# Fitting a two-helix minibinder to a bacterial zinc ribbon protein

How do you cover a surface that is partly oily side chains and partly exposed backbone, with charges scattered around it? Hydrocarbon needs a close fit, while backbone groups need hydrogen-bond partners to replace the water they lose. That is the problem posed by our target, a bacterial C4-type zinc ribbon domain-containing protein.

Here is the target: MNPKIETLRSLEEFDHILRDIENEHYQVAGFKIVKPSSEFIKIAEKGRAKLTKKIDPRILAQYERIMKRYGGRVVVQVIHEFCGGCYVKLPSELAARCRTELVTCPNCGRFLYYVK

And here is the starting minibinder, 71 residues long: SRRERYIANLKRAIEIYRRQYRRLKQLEPLLYRVPGLDPDAIARAVDESHRIFRDAIAELQRLLREARAAQ

Here is the predicted structure of the unmutated complex.
Amino acid sequence: MNPKIETLRSLEEFDHILRDIENEHYQVAGFKIVKPSSEFIKIAEKGRAKLTKKIDPRILAQYERIMKRYGGRVVVQVIHEFCGGCYVKLPSELAARCRTELVTCPNCGRFLYYVK
Amino acid sequence: SRRERYIANLKRAIEIYRRQYRRLKQLEPLLYRVPGLDPDAIARAVDESHRIFRDAIAELQRLLREARAAQ
């Protein structure tokens, strides 16, 4: 698997978990909202910054745009030459390139990878 | 009844706190894999956050037991 894809998948896992931790959609009458320590949040944000430091700024900007637009599933698997995010059929040459190159879906912009 | 709503709210709060605690635990191993983070600082922040969540859940469980015993 392309190392750039592995980095983006790690970042997405990090972002998904961190957002879930900070999600305060539920208020329960008479009970305080519980949060991790401020030190934990600072360390988590520092960790994220270190992961993104290794990423080309153009690639990171694309990642952030897709994350903002769809809320997740930014890095998706190619399934039988289809984009695993929007399910459009990919050109066969593009689907083949996903094995060795960092490529994006021409329809939705998501980052594509193969597993085997 | 007012008591039944209180009990329902307690159960919901416990479920929410447990979910958040699980998410915290999922992020912890990722932090240890990030190069350049101080592992002692991670361990201290993790320990403090575990205490916060465990204490909060235990308090809600105590309140729930009291509410049920007052039937």

The binder's first helix runs from the target's long loop, near Phe31, to a helical patch around target Phe14 and Phe40. A short binder loop turns beside target Lys50, and the second helix comes back past target Ser37 and Val34.

We compare each candidate with the current lead, the best design so far, from which it is made. All the complexes are computer models, so every structure and binding outcome is a prediction rather than a measurement.

## The target's loop and the margins of the site

We begin with Tyr17Gln, and with this edit in place the binder is predicted to match the current lead. On the first helix, tyrosine hydrogen-bonds to the backbone of target Lys32 and rests against target Val34. Glutamine bonds to the backbone of target Val34 instead and touches both that residue and Ile33. One backbone partner seems to substitute for another, and we keep tyrosine.

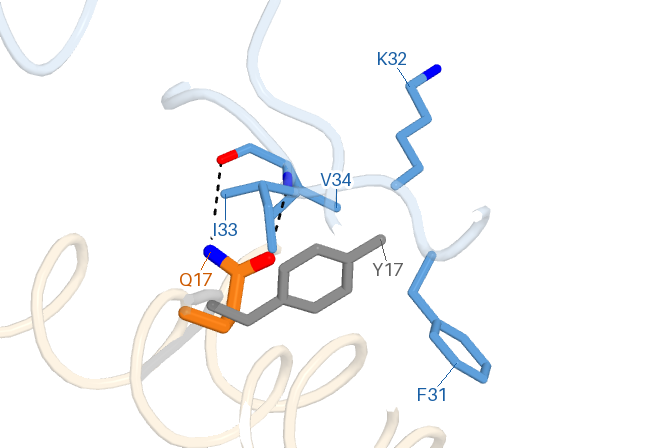
Tyr17Gln, with the old side chain in gray, the new one in orange, and target Phe31, Lys32, Ile33 and Val34 in blue. Here and below, any dashes link polar atoms that lie close in one sampled model; the text counts only contacts that most of the models share.

The Leu63Val candidate is expected to be about as able to bind as the current lead. Neither side chain, late in the second helix, keeps a steady hold on the target, which may be why shortening it matters little. The starting design stays.

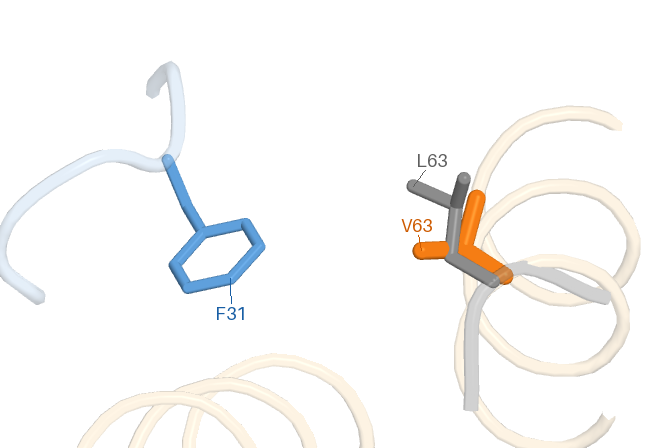
Leu63Val, shown with target Phe31.

Now Ile16Ala: against the current lead, the prediction is better. Both isoleucine and alanine touch target Tyr26 from the first helix. Nearby, binder Gln20 shifts its packing from target Ile21 to Tyr26, and farther away binder Leu37 gains target Ile43. Perhaps the smaller side chain lets the surfaces settle together, and alanine also suits a helix well. We carry Ile16Ala forward.

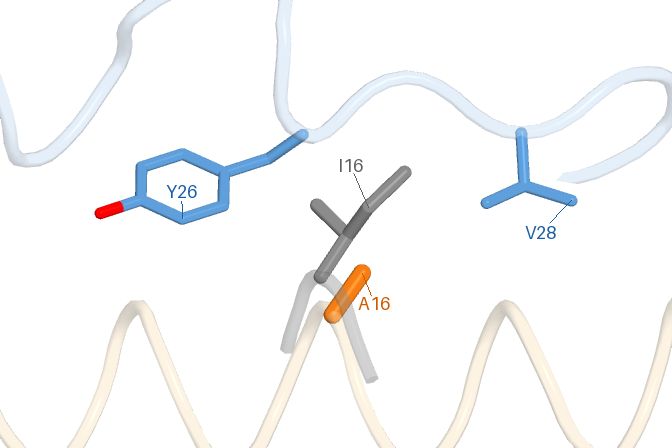
Ile16Ala beside target Tyr26 and Val28.

With Ala41Gly in place, the binder is predicted to underperform the current lead. This second-helix position only grazes target Ile43, before and after, so its own contact explains little. Binder Ala16 and Arg19, however, both lose target Tyr26. Glycine makes a helix more costly to hold in shape, a plausible reason for the decline. We keep alanine.

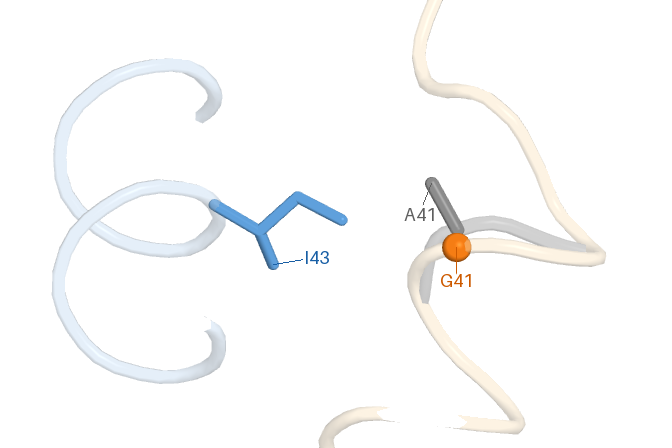
Ala41Gly, shown with target Ile43.

The Leu10Tyr edit is expected to leave binding about where it is. Leucine on the first helix already lies against target Phe31, and tyrosine does the same. Binder Arg19 gains a salt bridge to target Glu24 while losing target Tyr26. An aromatic partner for the target's phenylalanine apparently offers no net advantage, so leucine stays.

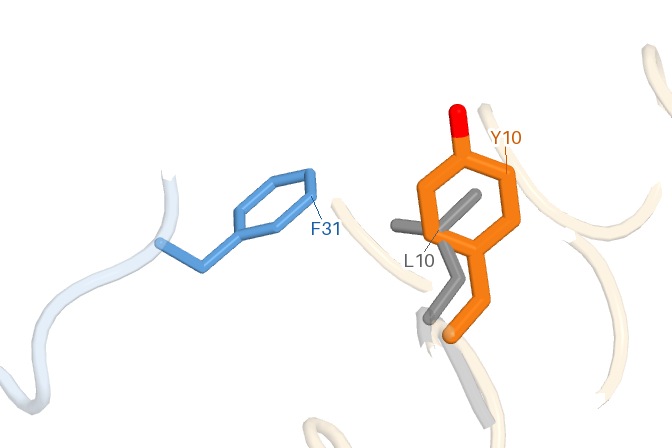
Leu10Tyr beside target Phe31.

## The helical patch and the adjoining loop

Take Ala45Leu + Glu48Asp, which computes as worse than the current lead. Both sit on the second helix. Leucine keeps alanine's contacts with target Glu39 and Phe40 and adds Ile43. Aspartate, one carbon shorter than glutamate, loses the contact with target Ser37. Crowding at 45 could be responsible, as could shorter reach or weaker helix formation at 48. We cannot separate them, and we keep neither edit.

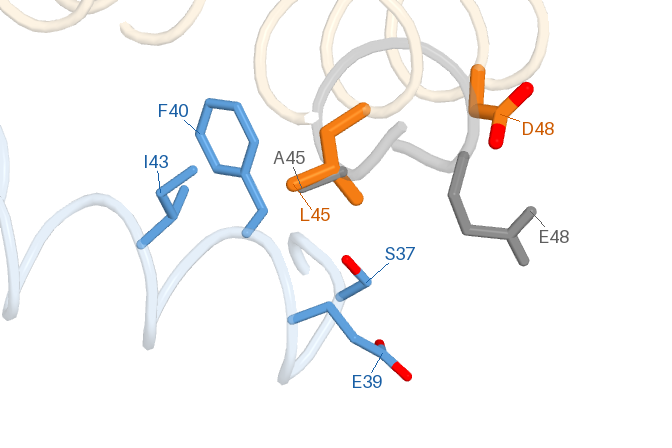
Ala45Leu + Glu48Asp with target Ser37, Glu39, Phe40 and Ile43.

With Ala16Val + Ala41Gly, the modelled binder falls behind the current lead. Valine retains target Tyr26 and adds Val28, while glycine, like alanine, only brushes target Ile43. Binder Leu37 loses its own contact with that isoleucine. Since Ala41Gly is unfavorable by itself, we have no grounds to blame valine. The pair is set aside.

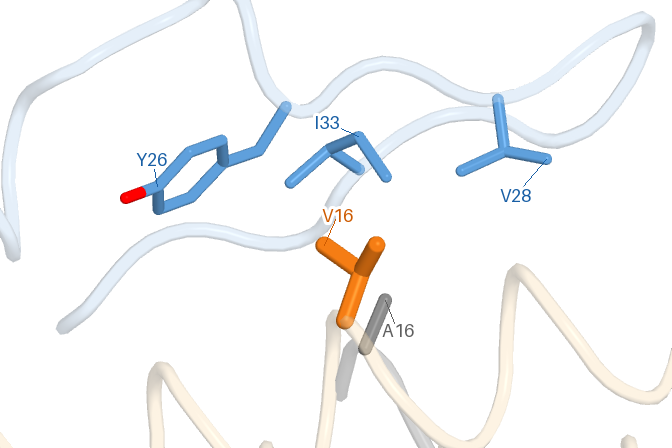
Ala16Val with target Tyr26, Val28 and Ile33.

The Leu31Lys edit is predicted to leave the binder far less able to bind. Near the end of the first helix, leucine nestles among target Phe14, Phe40, Ile43 and Ala44. Lysine holds none of those contacts. Burying its charge among nonpolar groups would mean giving up water without compensation, so it probably abandons the patch. Binder Arg33 gains a salt bridge to target Glu13, evidently too little to make up the loss. Leucine stays.

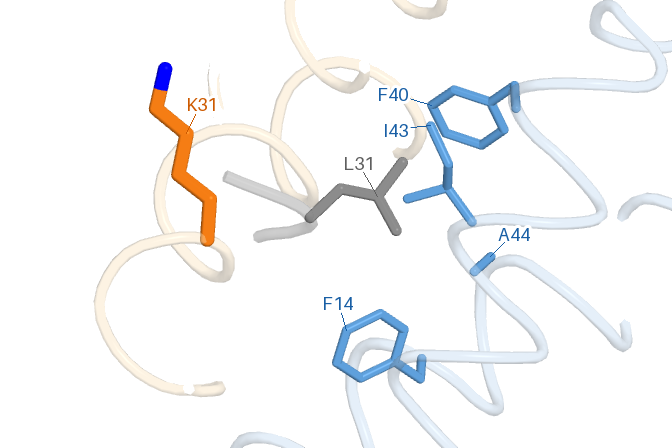
Leu31Lys with target Phe14, Phe40, Ile43 and Ala44.

For Tyr17Asn + Gln20Leu against the current lead, the prediction is roughly a tie. Asparagine bonds to the backbone of both target Lys32 and Val34 and touches Ile33. At binder position 20, glutamine bonds to the backbone of target Ile21 and Val34; leucine cannot, and instead leans on target Ile21 and Glu24. A gain may cancel a loss, or both edits may be neutral. Neither is adopted here.

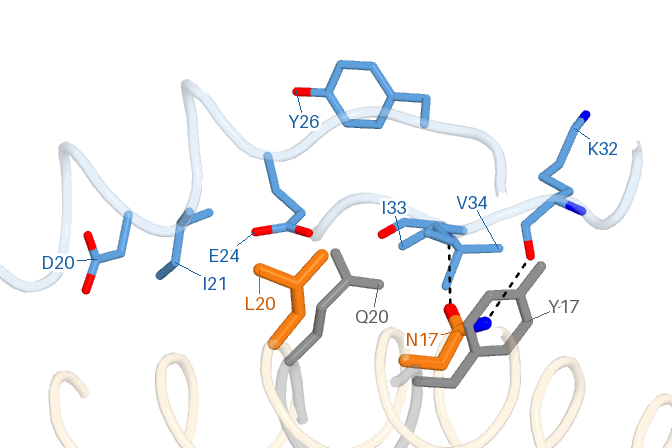
Tyr17Asn + Gln20Leu with target residues including Ile21, Glu24, Lys32, Ile33 and Val34.

With Leu31Tyr + Ala45Thr in place, the binder is expected to trail the current lead. Tyrosine keeps leucine's nonpolar partners and adds a hydrogen bond to the backbone of target Phe40. Threonine keeps target Glu39 and Phe40 and reaches Ile43. Notice that added contacts need not mean a better fit. Both side chains grow beside the same patch, and either might crowd it. We drop the pair.

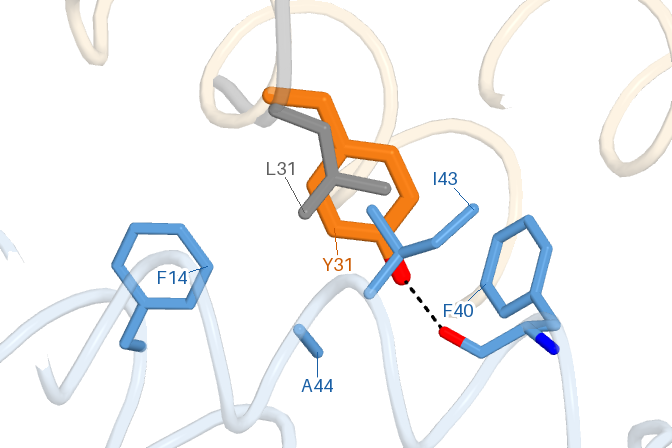
Leu31Tyr with target Phe14, Phe40, Ile43 and Ala44.

The Ala16Gly + Gln20Met candidate is predicted to bind about as well as the current lead. Glycine all but loses alanine's contact with target Tyr26. Methionine gives up glutamine's backbone hydrogen bonds but lies against target Ile21 and Tyr26. Its flexible nonpolar chain may compensate for what is lost, though the pair cannot establish that. The current lead stands.

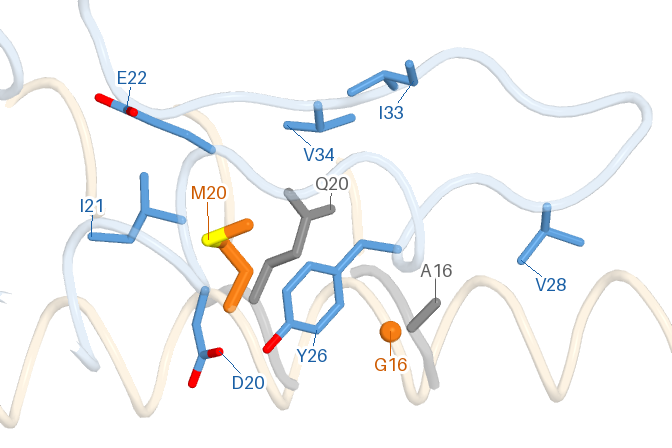
Ala16Gly + Gln20Met with target residues including Ile21, Tyr26 and Val34.

## The binder's connecting loop

Set Gly36Asn against the current lead, and the computed result is about equal. Glycine in the binder's loop scarcely meets target Lys50. With asparagine there, the binder's backbone forms a hydrogen bond to that lysine. Such a bond at the edge of an interface probably competes with water and earns little. We keep glycine.

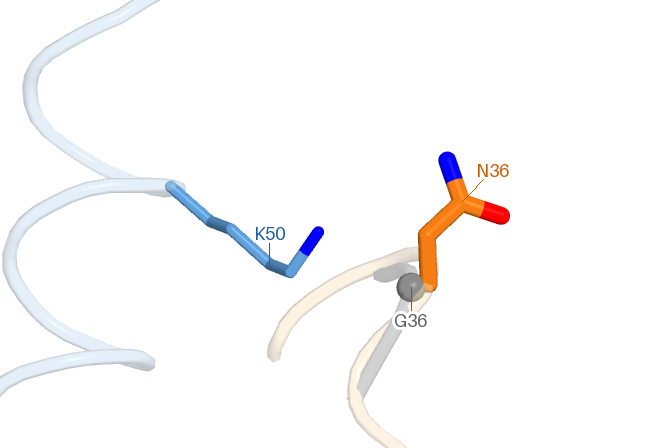
Gly36Asn beside target Lys50.

With Val34Asn in its loop, the binder is predicted to keep pace with the current lead. The binder's valine touches target Gly47, Lys50 and Leu51, and asparagine exchanges that packing for a hydrogen bond to the backbone of target Gly47. This edge seems to accept either chemistry, and valine stays.

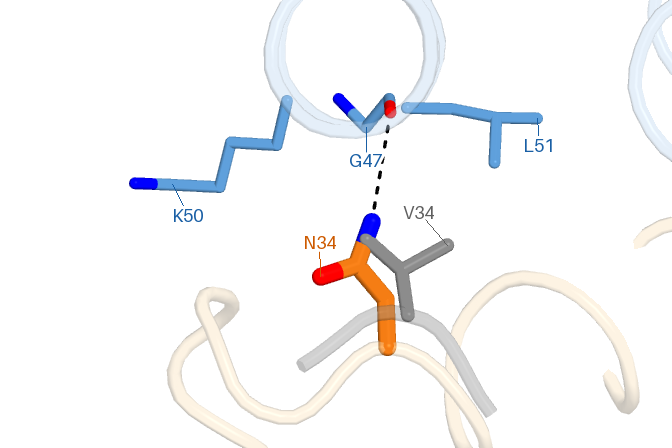
Binder Val34Asn with target Gly47, Lys50 and Leu51.

## Around target Phe40 and along the loop backbone

The Leu31Thr + Val46Ala candidate is predicted to bind better than the current lead. Threonine retains target Phe14, Phe40 and Ala44 but releases Ile43. On the second helix, alanine touches target Phe40, as valine does. Farther along the interface, binder Ala16 moves from target Tyr26 to Val28 and Ile33. Less bulk around the patch may let the binder seat differently, but this comparison cannot assign the credit. Both edits go forward.

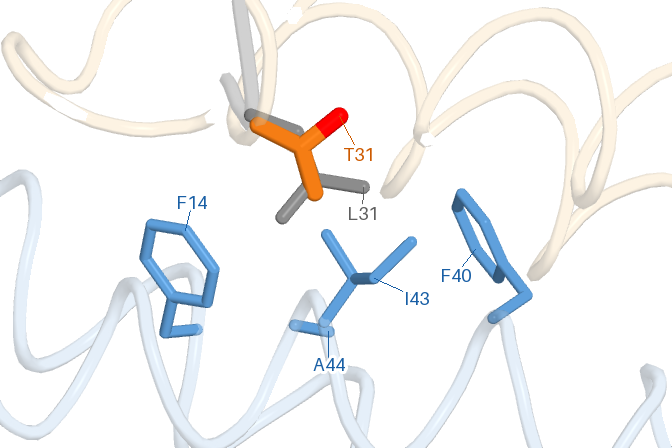
Leu31Thr with target Phe14, Phe40, Ile43 and Ala44.

Now Tyr17Asn + Gly36Gln, which computes as better than the current lead. In this background, tyrosine already bonds to the backbone of target Lys32 and Val34. Asparagine preserves those bonds with a smaller side chain and still touches target Ile33. Glutamine rests against target Lys50, which glycine only skims, and binder Tyr6 and Asn9 pick up target Phe31. A closer fit along the target's loop, the contact at the lysine, or both could explain the gain. We keep both edits.

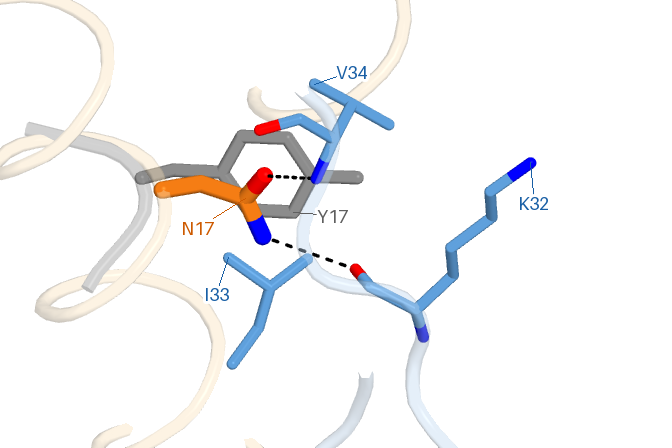
Tyr17Asn with target Lys32, Ile33 and Val34.

With Ala46Val restoring the original residue, the binder is expected to match the current lead. Either side chain touches target Phe40, although with valine binder Glu28 loses that ring and binder Leu27 loses target Leu18. The tie suggests that Leu31Thr accounts for the earlier paired gain, with the caution that the background has since changed. Alanine stays.

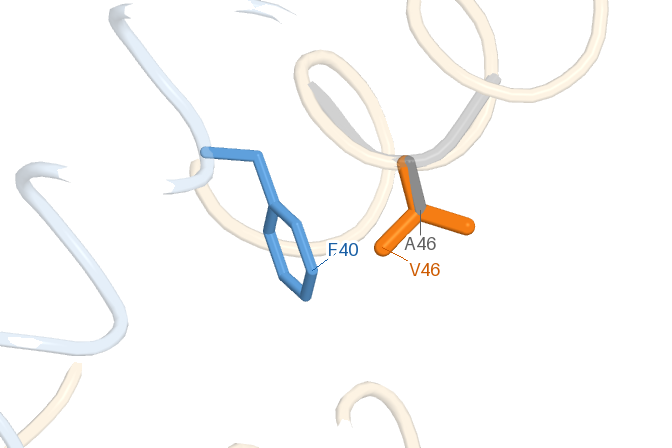
Ala46Val beside target Phe40.

The Phe53Val edit is predicted to leave the binder about as able to bind. From the second helix, phenylalanine spans target Val34, Lys35 and Pro36, whereas valine reaches only target Val34. The contacts do not explain why less coverage costs so little. We keep phenylalanine.

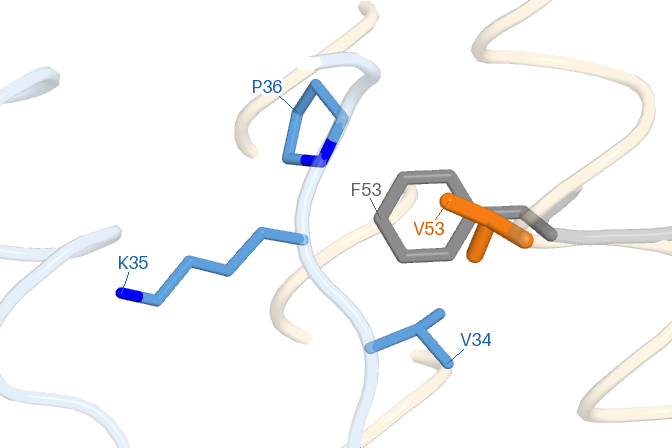
Phe53Val with target Val34, Lys35 and Pro36.

## The interface as a whole

The best design in the series carries Ile16Ala + Tyr17Asn + Leu31Thr + Gly36Gln + Val46Ala. It is predicted to bind far better than the start, and its interface is modelled with confidence.

Here is its sequence: SRRERYIANLKRAIEANRRQYRRLKQLEPLTYRVPQLDPDAIARAADESHRIFRDAIAELQRLLREARAAQ

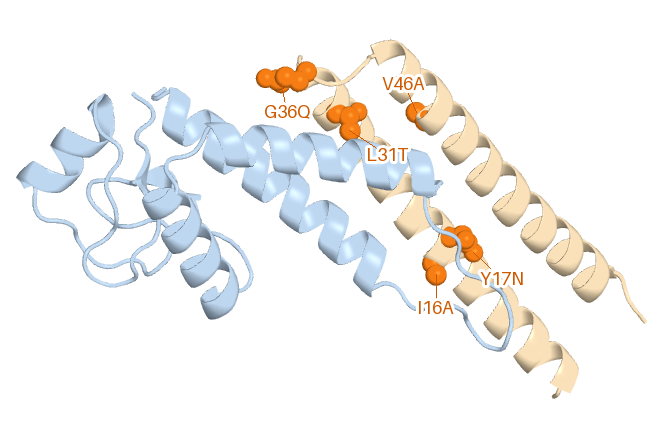
The whole final complex, with the target in pale blue, the binder in pale orange, and side chains that differ from the start as orange spheres.

So what does this target want? Over its Phe14 and Phe40 patch, the predictions favor a largely nonpolar surface, supplied by binder Leu24, Leu27 and their neighbors. Binder position 31 does best with a compact, uncharged residue, here threonine. Position 46 accepts alanine or valine, and alanine is the safest choice at 45.

Along the target's loop, the predictions favor a small residue at binder position 16 and a side chain at 17 that can hydrogen-bond to backbone. Binder Gln20 and Ser49 also bond to target backbone, although 20 tolerates nonpolar replacements in paired edits and 49 is untested. Binder Tyr6, Leu10, Ala13 and Leu60 cover target Phe31. At the edges, binder arginines pair with target Glu13 and Glu24, and the connecting loop accepts polar residues at 34 and 36.

Above all, the predictions advise against lysine at binder position 31. They also disfavor glycine at helical position 41 and, less certainly because the edits come in pairs, extra bulk at 31 or 45 and a shorter side chain at 48.